# Fitting a minibinder to an RTX toxin-activating acyltransferase

A surface that mixes hydrocarbon with charge poses a double problem: a binder must cover the nonpolar side chains without stranding polar groups away from water. The bacterial RTX toxin-activating lysine-acyltransferase presents such a surface, approached here with a 71-residue minibinder.

Target sequence: MTHKNNGDTGASPFTHDAPEGAVRSVSQVFGEVVWLMSQSPLHKNFFIADLEWMIMVPVMLKQFRMFYDQDKPIGCAFWGTVSDEVEERLKSGNAKLKPQDWKSGDNLWCIEVIAPFGGHEAMLQDLKENVFAEREISYLWNEDGKGVVKSV

Starting binder: SLPEDDTIDFLLGFSGLTIYVLLFADEDMKKAFRKMVKDAMASGDPERIRKVKELIRRAKEAYEEWKRENQ

Predicted starting complex, target first:
């Protein structure tokens, strides 16, 4: 059960939602996500046009989770339940989804994790344990410039 | 969940086809949007009413344009 990693201390405690008395608007969530992207070497070169399909659609579908260290956003994750056709596109390395793709079937995929300060594995594990009832989550991982399908 | 009034403004920022897909093709979102429209009408707030009507108009226009381009 317990995972120990002496070389990865980035898996720190975090919370998932704004406190009950601190309601975040959609625009506040969007601003926090864009700020996280700006801090991420992997995400800072996305076009503004990518925000609609990658961020705004899953936010509207409530298929996202924010991660905080107290009041500071430290990461976010976006998922889809996709058809077999969409899954095949994802496995080929094409993670760009049309609006209808995000909720097109039963294959659970984490489409994007933005974790510029580390902790992506802990965030994926948190989704598995706390959002998806230990359901397997597929995702793409860049391994030496090559996209590899992984799961947690 | 997110505040409803901010959600309407956020939706108005999408392309018309994306608005259509989100609000009219997905059953869960369609149900949520019907409630949003009902609440806007019940509020009597002319700006909220105008905004939800604008969402419907833009989605309809985008869908009709898509149909013409793909026939």
């Amino acid at each position: 059960m317990t995972h120990k990693n002496n070389g990865d201390t980035g898996a720190s405690p975090f919370t998932h939602d704004a406190p009950e008395g601190a309601v975040r608007s959609v625009s506040q969530v969007f601003g926090e996500v864009v700020w996280l992207m700006s801090q991420s070497p992997l995400h800072k070169n996305f076009f503004i046009a990518d925000l609609e399909w990658m961020i705004m659609v899953p936010v509207m579908l409530k298929q996202f989770r924010m991660f905080y260290d107290q009041d500071k956003p430290i990461g976010c994750a976006f998922w889809g339940t996709v058809s077999d056709e969409v899954e095949e596109r994802l496995k080929s390395g094409n993670a760009k989804l049309k609006p209808q793709d995000w909720k097109s079937g039963d294959n659970l995929w984490c489409i994007e994790v933005i974790a510029p300060f580390g902790g992506h594995e802990a965030m994926l594990q948190d989704l598995k344990e706390n959002v998806f009832a230990e359901r397997e989550i597929s995702y793409l991982w860049n391994e030496d410039g090559k996209g590899v399908v992984k799961s947690v | 969940s997110l505040p409803e009034d901010d959600t309407i403004d956020f939706l108005l920022g999408f392309s018309g086809l994306t608005i259509y897909v989100l609000l009219f093709a997905d059953e869960d979102m369609k149900k949520a949007f019907r409630k949003m429209v009902k609440d806007a009408m019940a509020s009597g707030d002319p700006e909220r009413i105008r905004k939800v009507k604008e969402l419907i108009r833009r989605a309809k226009e985008a869908y009709e344009e898509w149909k013409r381009e793909n026939q």

The site is largely helical. Target residues V26, F30, M56, M60, L61 and P99 supply nonpolar surface, while E52, K62 and K103 supply charge. Every structure and binding outcome here is computed, and none is measured. Each design makes one substitution in the parent, the best binder so far, and is compared with it.

## The N-terminal residue

S1→F is computed to be unfavorable. The binder's serine only grazes target K62, and with phenylalanine the complex has no reliable modeled arrangement. So marginal an original contact does little to explain the decline.

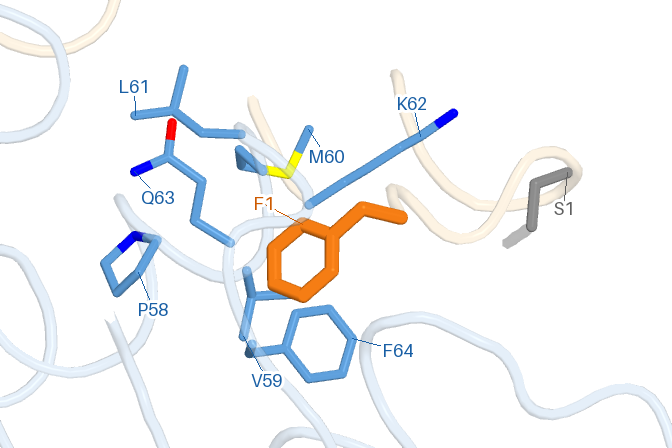
S1→F, laid onto the parent's pose near target V59, K62 and F64, with the old side chain gray, the new one orange and target residues blue. The close-ups each come from a single predicted structure, whose polar contacts are dashed; the discussion ignores those that don't recur across predictions.

Predicted binding is essentially unchanged by S1→R. Arginine finds no lasting partner on the target, which suggests that the brush with K62 contributes little. Serine is retained.

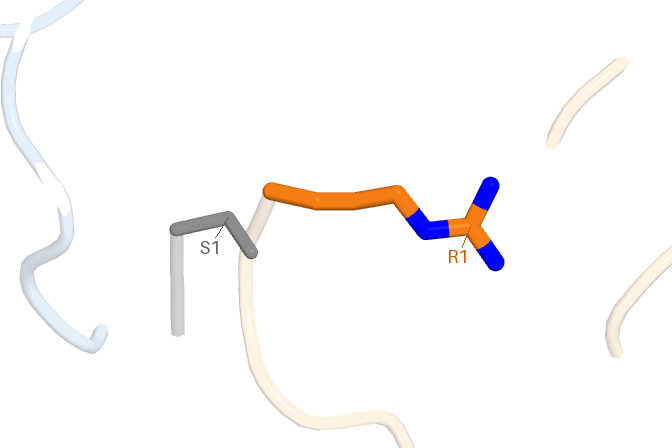
S1→R, with the parent laid onto the new pose and no target residue near enough to draw.

## The loop between helices 1 and 2

F14→H is predicted to diminish binding. In the parent, this loop phenylalanine rests against target E52, M56 and M60. Histidine leaves the binder's placement uncertain, perhaps because its polar ring is a poor partner for methionines.

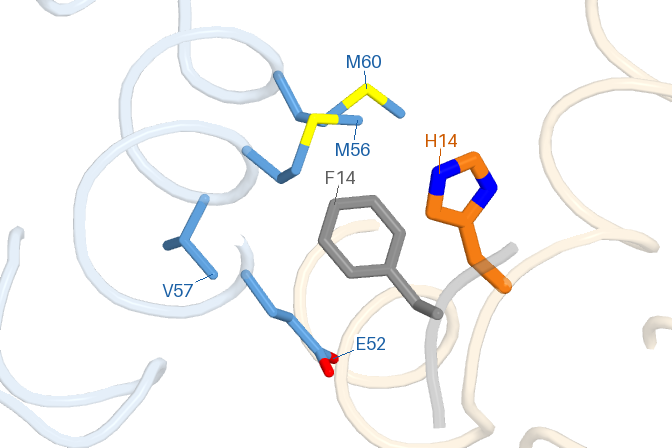
F14→H beside target E52, M56, V57 and M60.

F14→L is predicted to boost binding, and this design becomes the parent. Leucine keeps the contacts with target E52 and M56 but gives up M60. A smaller nonpolar side chain may sit more comfortably here, even though it covers less of the target.

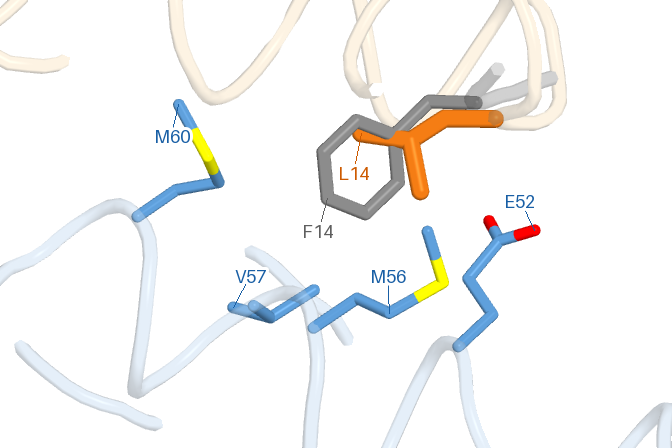
F14→L beside target E52, M56, V57 and M60.

The substitution L14→V is computed to be unfavorable. Leucine's packing against target E52 and M56 gives way to a poorly defined complex. Valine is also nonpolar, but it is shorter and branches next to the backbone, so it may lack the necessary reach.

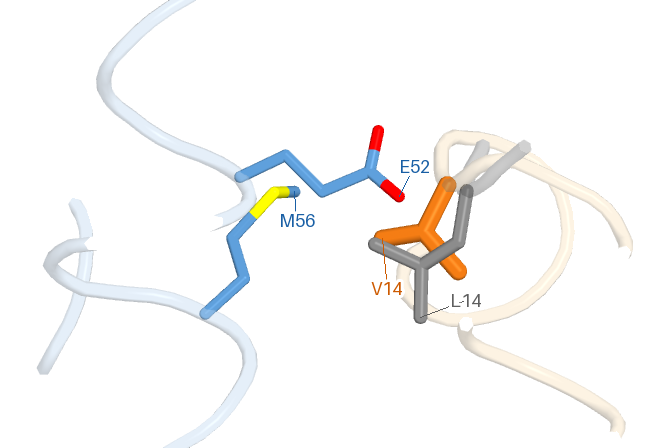
L14→V near target E52 and M56.

With L14→W, predicted binding diminishes. No dependable pose emerges to show the indole's contacts. It may be too bulky for the space by target E52 and M56, which would fit the preference for leucine over phenylalanine.

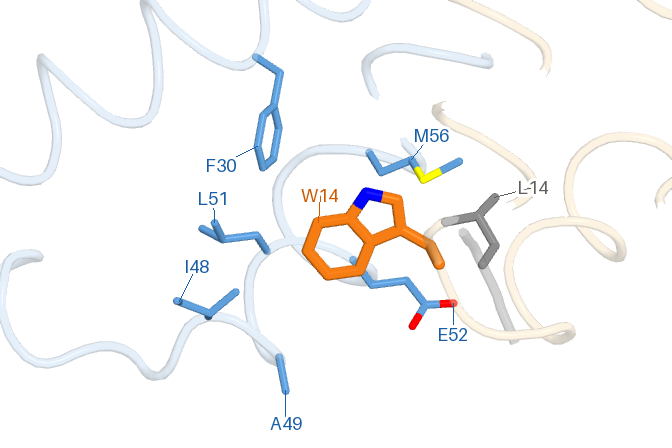
L14→W among target F30, I48, L51, E52 and M56.

## The N-terminal loop and helices 1 and 2

L2→W is predicted to boost binding greatly. Leucine in the binder's N-terminal loop touches target S25 and V26; tryptophan keeps both and extends to V59, K62 and F64. Its broad ring probably buries nonpolar surface that leucine cannot span, including the hydrocarbon stem of the lysine. Binder F10 loses a contact with target S27, but the design becomes the new parent, carrying W2 and L14.

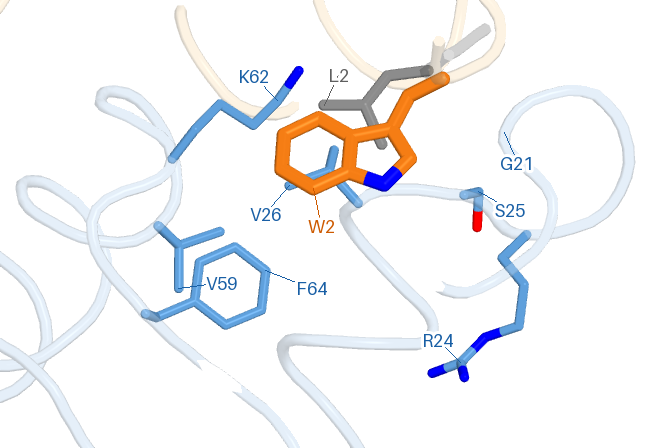
L2→W among target S25, V26, V59, K62 and F64.

F10→R is computed to be strongly unfavorable. From helix 1, the parent's phenylalanine lies against target V26, F30, M56 and M60, and the arginine variant has no trustworthy pose. The likely cost is that of placing a charge in a wholly nonpolar patch.

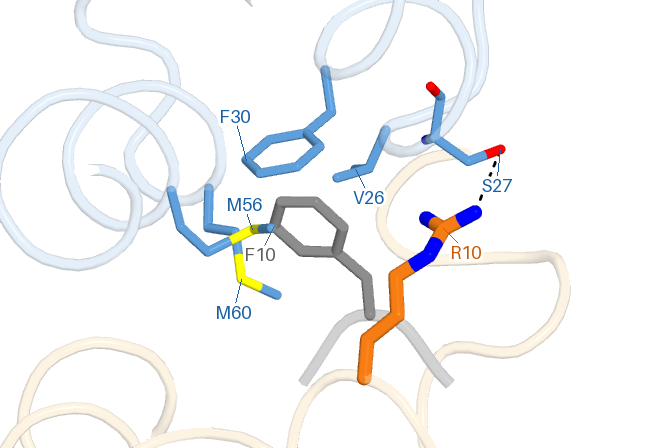
F10→R beside target V26, S27, F30, M56 and M60.

In helix 2, V21→M is predicted to diminish binding sharply. Both valine and methionine lie against target P99 and Q100, so the contacts do not account for the difference. A long, flexible chain may simply fit less well than a compact one.

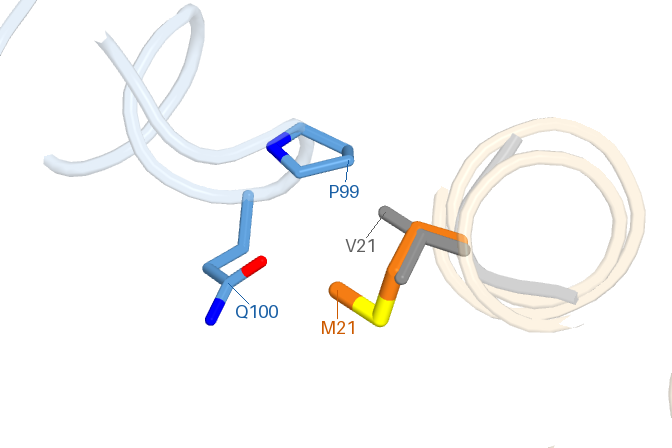
V21→M against target P99 and Q100.

F10→P is computed to be unfavorable. Of phenylalanine's partners, proline retains only target V26. Binder W2 gains contact with target M60 and a hydrogen bond to the V59 backbone, but binder P3 leaves target S25, and binder D6 loses its hydrogen bonds to target S27. Proline has no backbone NH to donate, so a distortion of helix 1 could underlie these shifts.

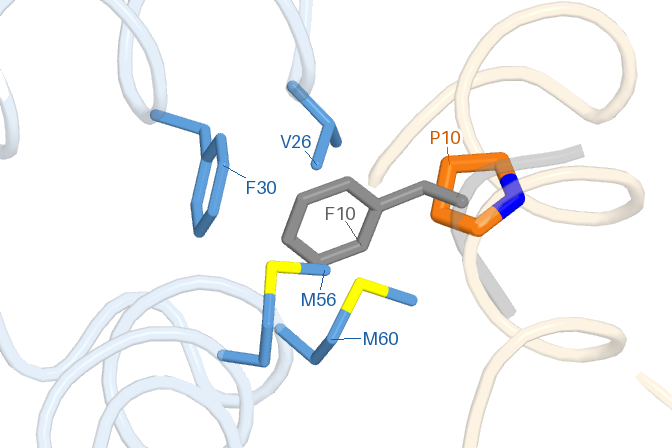
F10→P near target V26, F30, M56 and M60.

The computed effect of V21→A is strongly unfavorable. Alanine still touches target P99 but no longer reaches Q100. Since both a longer and a shorter side chain fare badly, this position appears to favor valine's particular size and shape.

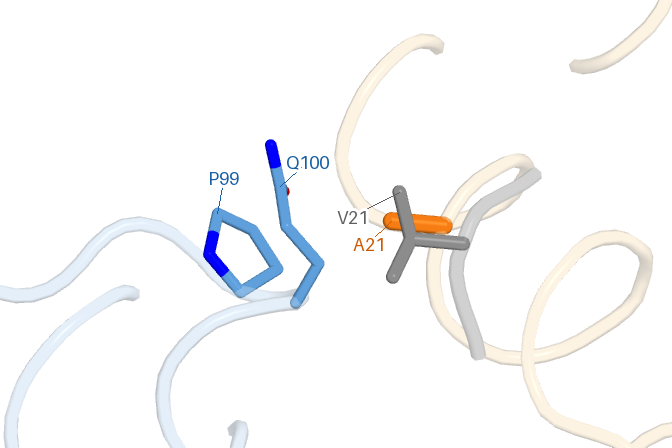
V21→A near target P99 and Q100.

## The surface around target V26, E52 and M60

L14→E is predicted to diminish binding substantially. Glutamate packs against target E52 and M56 as leucine does, but brings its negative charge close to that of E52, making repulsion the likely cause. Elsewhere, binder F10 trades target M60 for S27, binder T18 loses target P99, and binder D26 gains target L61.

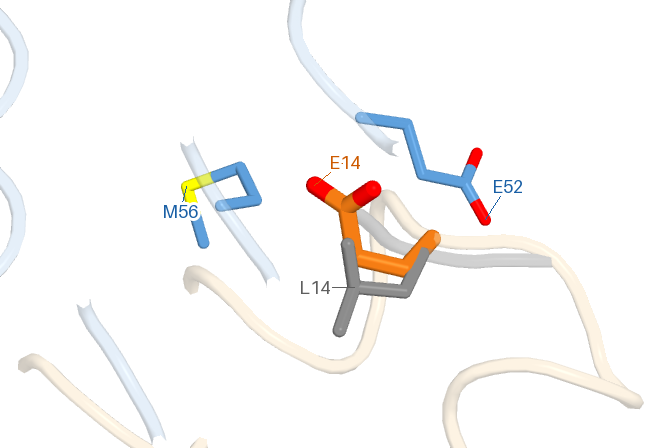
L14→E beside target E52 and M56.

F10→A is computed to be roughly neutral, and the parent stands. Alanine keeps target V26 while losing F30, M56 and M60, and binder D26 picks up target L61. Evidently the aromatic ring offers little net benefit despite its reach. Proline touches the same target residue as alanine yet fares worse, which supports a backbone explanation for that result.

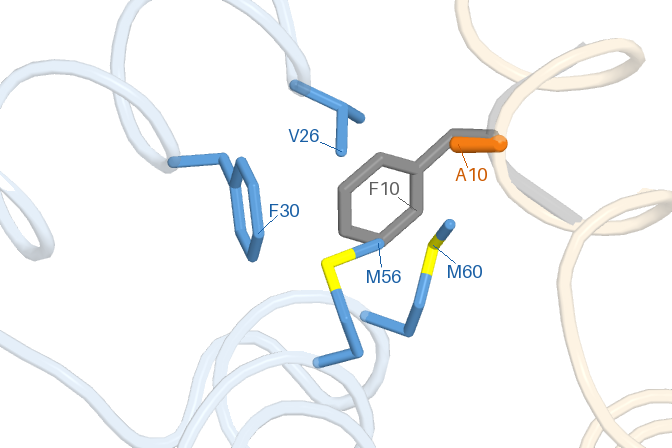
F10→A near target V26, F30, M56 and M60.

For L14→H, the computed result is highly unfavorable. Leucine's fit against target E52 and M56 is replaced by an unresolved binding arrangement. Histidine has now fallen short of both phenylalanine and leucine, suggesting that nonpolar character matters here despite the neighboring carboxylate.

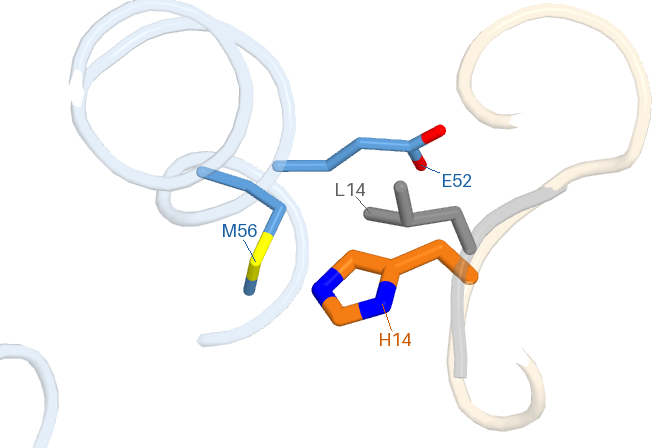
L14→H near target E52 and M56.

D6→H is predicted to diminish binding severely. In the parent, this helix 1 aspartate touches target S25 and hydrogen-bonds to the backbone of V26 and S27, as well as to the S27 side chain. Histidine keeps only the S25 contact. A carboxylate is well suited to accepting hydrogen bonds from backbone NH groups and a hydroxyl, an arrangement that imidazole probably cannot reproduce.

Other contacts shift too. Binder W2 gains a hydrogen bond to the target V59 backbone and binder D26 reaches target L61, while binder P3 and F10 lose target S25 and M60, respectively.

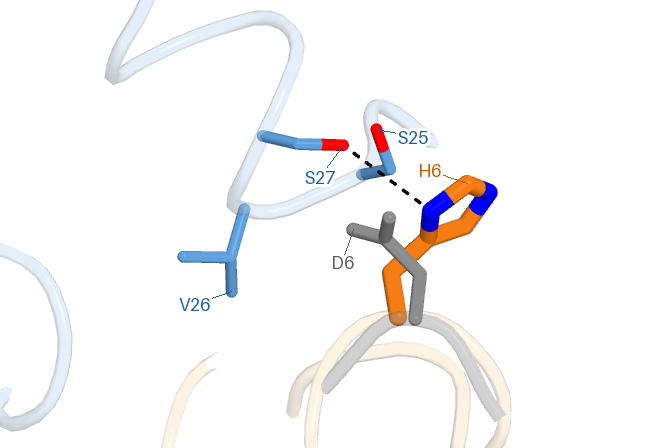
D6→H beside target S25, V26 and S27.

In helix 3, M29→R is computed to be very unfavorable. Methionine packs against target M60, whereas arginine abandons that contact and places positive charge near target K103. The salt bridge between binder D28 and K103 also disappears. Lost packing and charge repulsion probably act together.

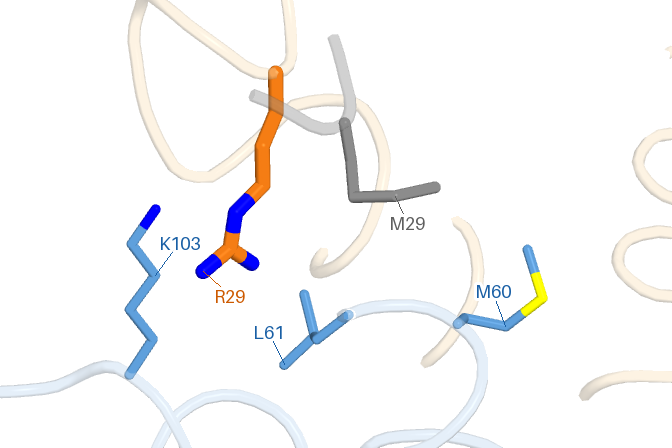
M29→R near target M60, L61 and K103.

F10→M is predicted to boost binding, and the substitution is kept. Methionine preserves the contacts with target V26, F30 and M56, releases M60 and adds S27. Nearby, binder D6 now packs against target S27, and binder T7 against target V26. A flexible nonpolar chain may let helix 1 settle more closely than the rigid ring does, while filling space that alanine leaves empty.

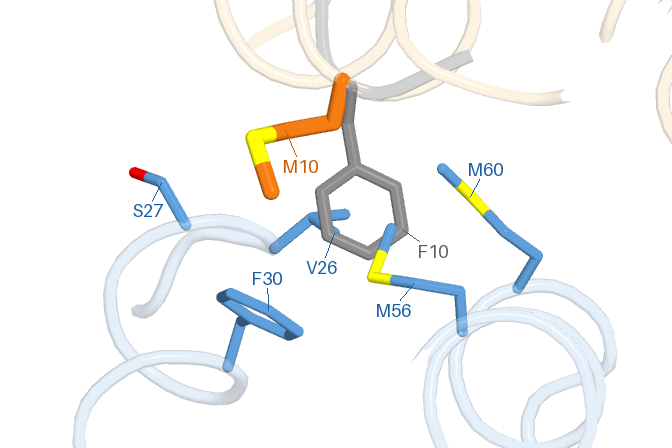
F10→M among target V26, S27, F30, M56 and M60.

## The assembled interface

The best design carries L2→W/F10→M/F14→L. Its interface is modeled with confidence, and it is predicted to bind far better than the starting binder.

Final binder: SWPEDDTIDMLLGLSGLTIYVLLFADEDMKKAFRKMVKDAMASGDPERIRKVKELIRRAKEAYEEWKRENQ

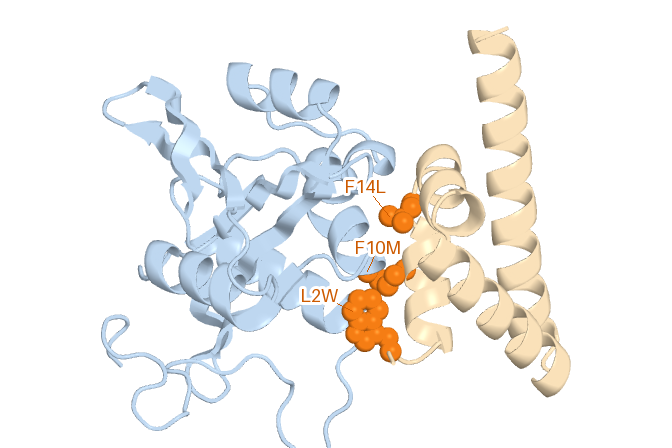
The final complex, with the target pale blue, the binder pale orange and the substituted side chains W2, M10 and L14 as orange spheres.

## What the target wants

The predictions favor nonpolar side chains matched to their spaces. Binder position 2 benefits from a broad tryptophan ring spanning target V26, V59, K62 and F64. Position 10 prefers flexible methionine against target V26, F30 and M56, although alanine is tolerated. Position 14 prefers leucine beside target E52 and M56, and position 21 valine against target P99 and Q100. Methionine at 29 covers target M60, as do binder L11 and L22, which were not varied.

Among the polar contacts, the predictions favor keeping aspartate at binder position 6 for its hydrogen bonds to target V26 and S27. Binder S15 and T18 hydrogen-bond to target E52, and binder D26 and D28 form salt bridges with target K103, though none of these was tested by substitution.

The computed results argue against negative charge beside target E52, positive charge near target K103 or in the nonpolar patch, and proline at binder position 10. They also disfavor phenylalanine at position 1, histidine at 6 or 14, and side chains larger or smaller than leucine at 14 or valine at 21.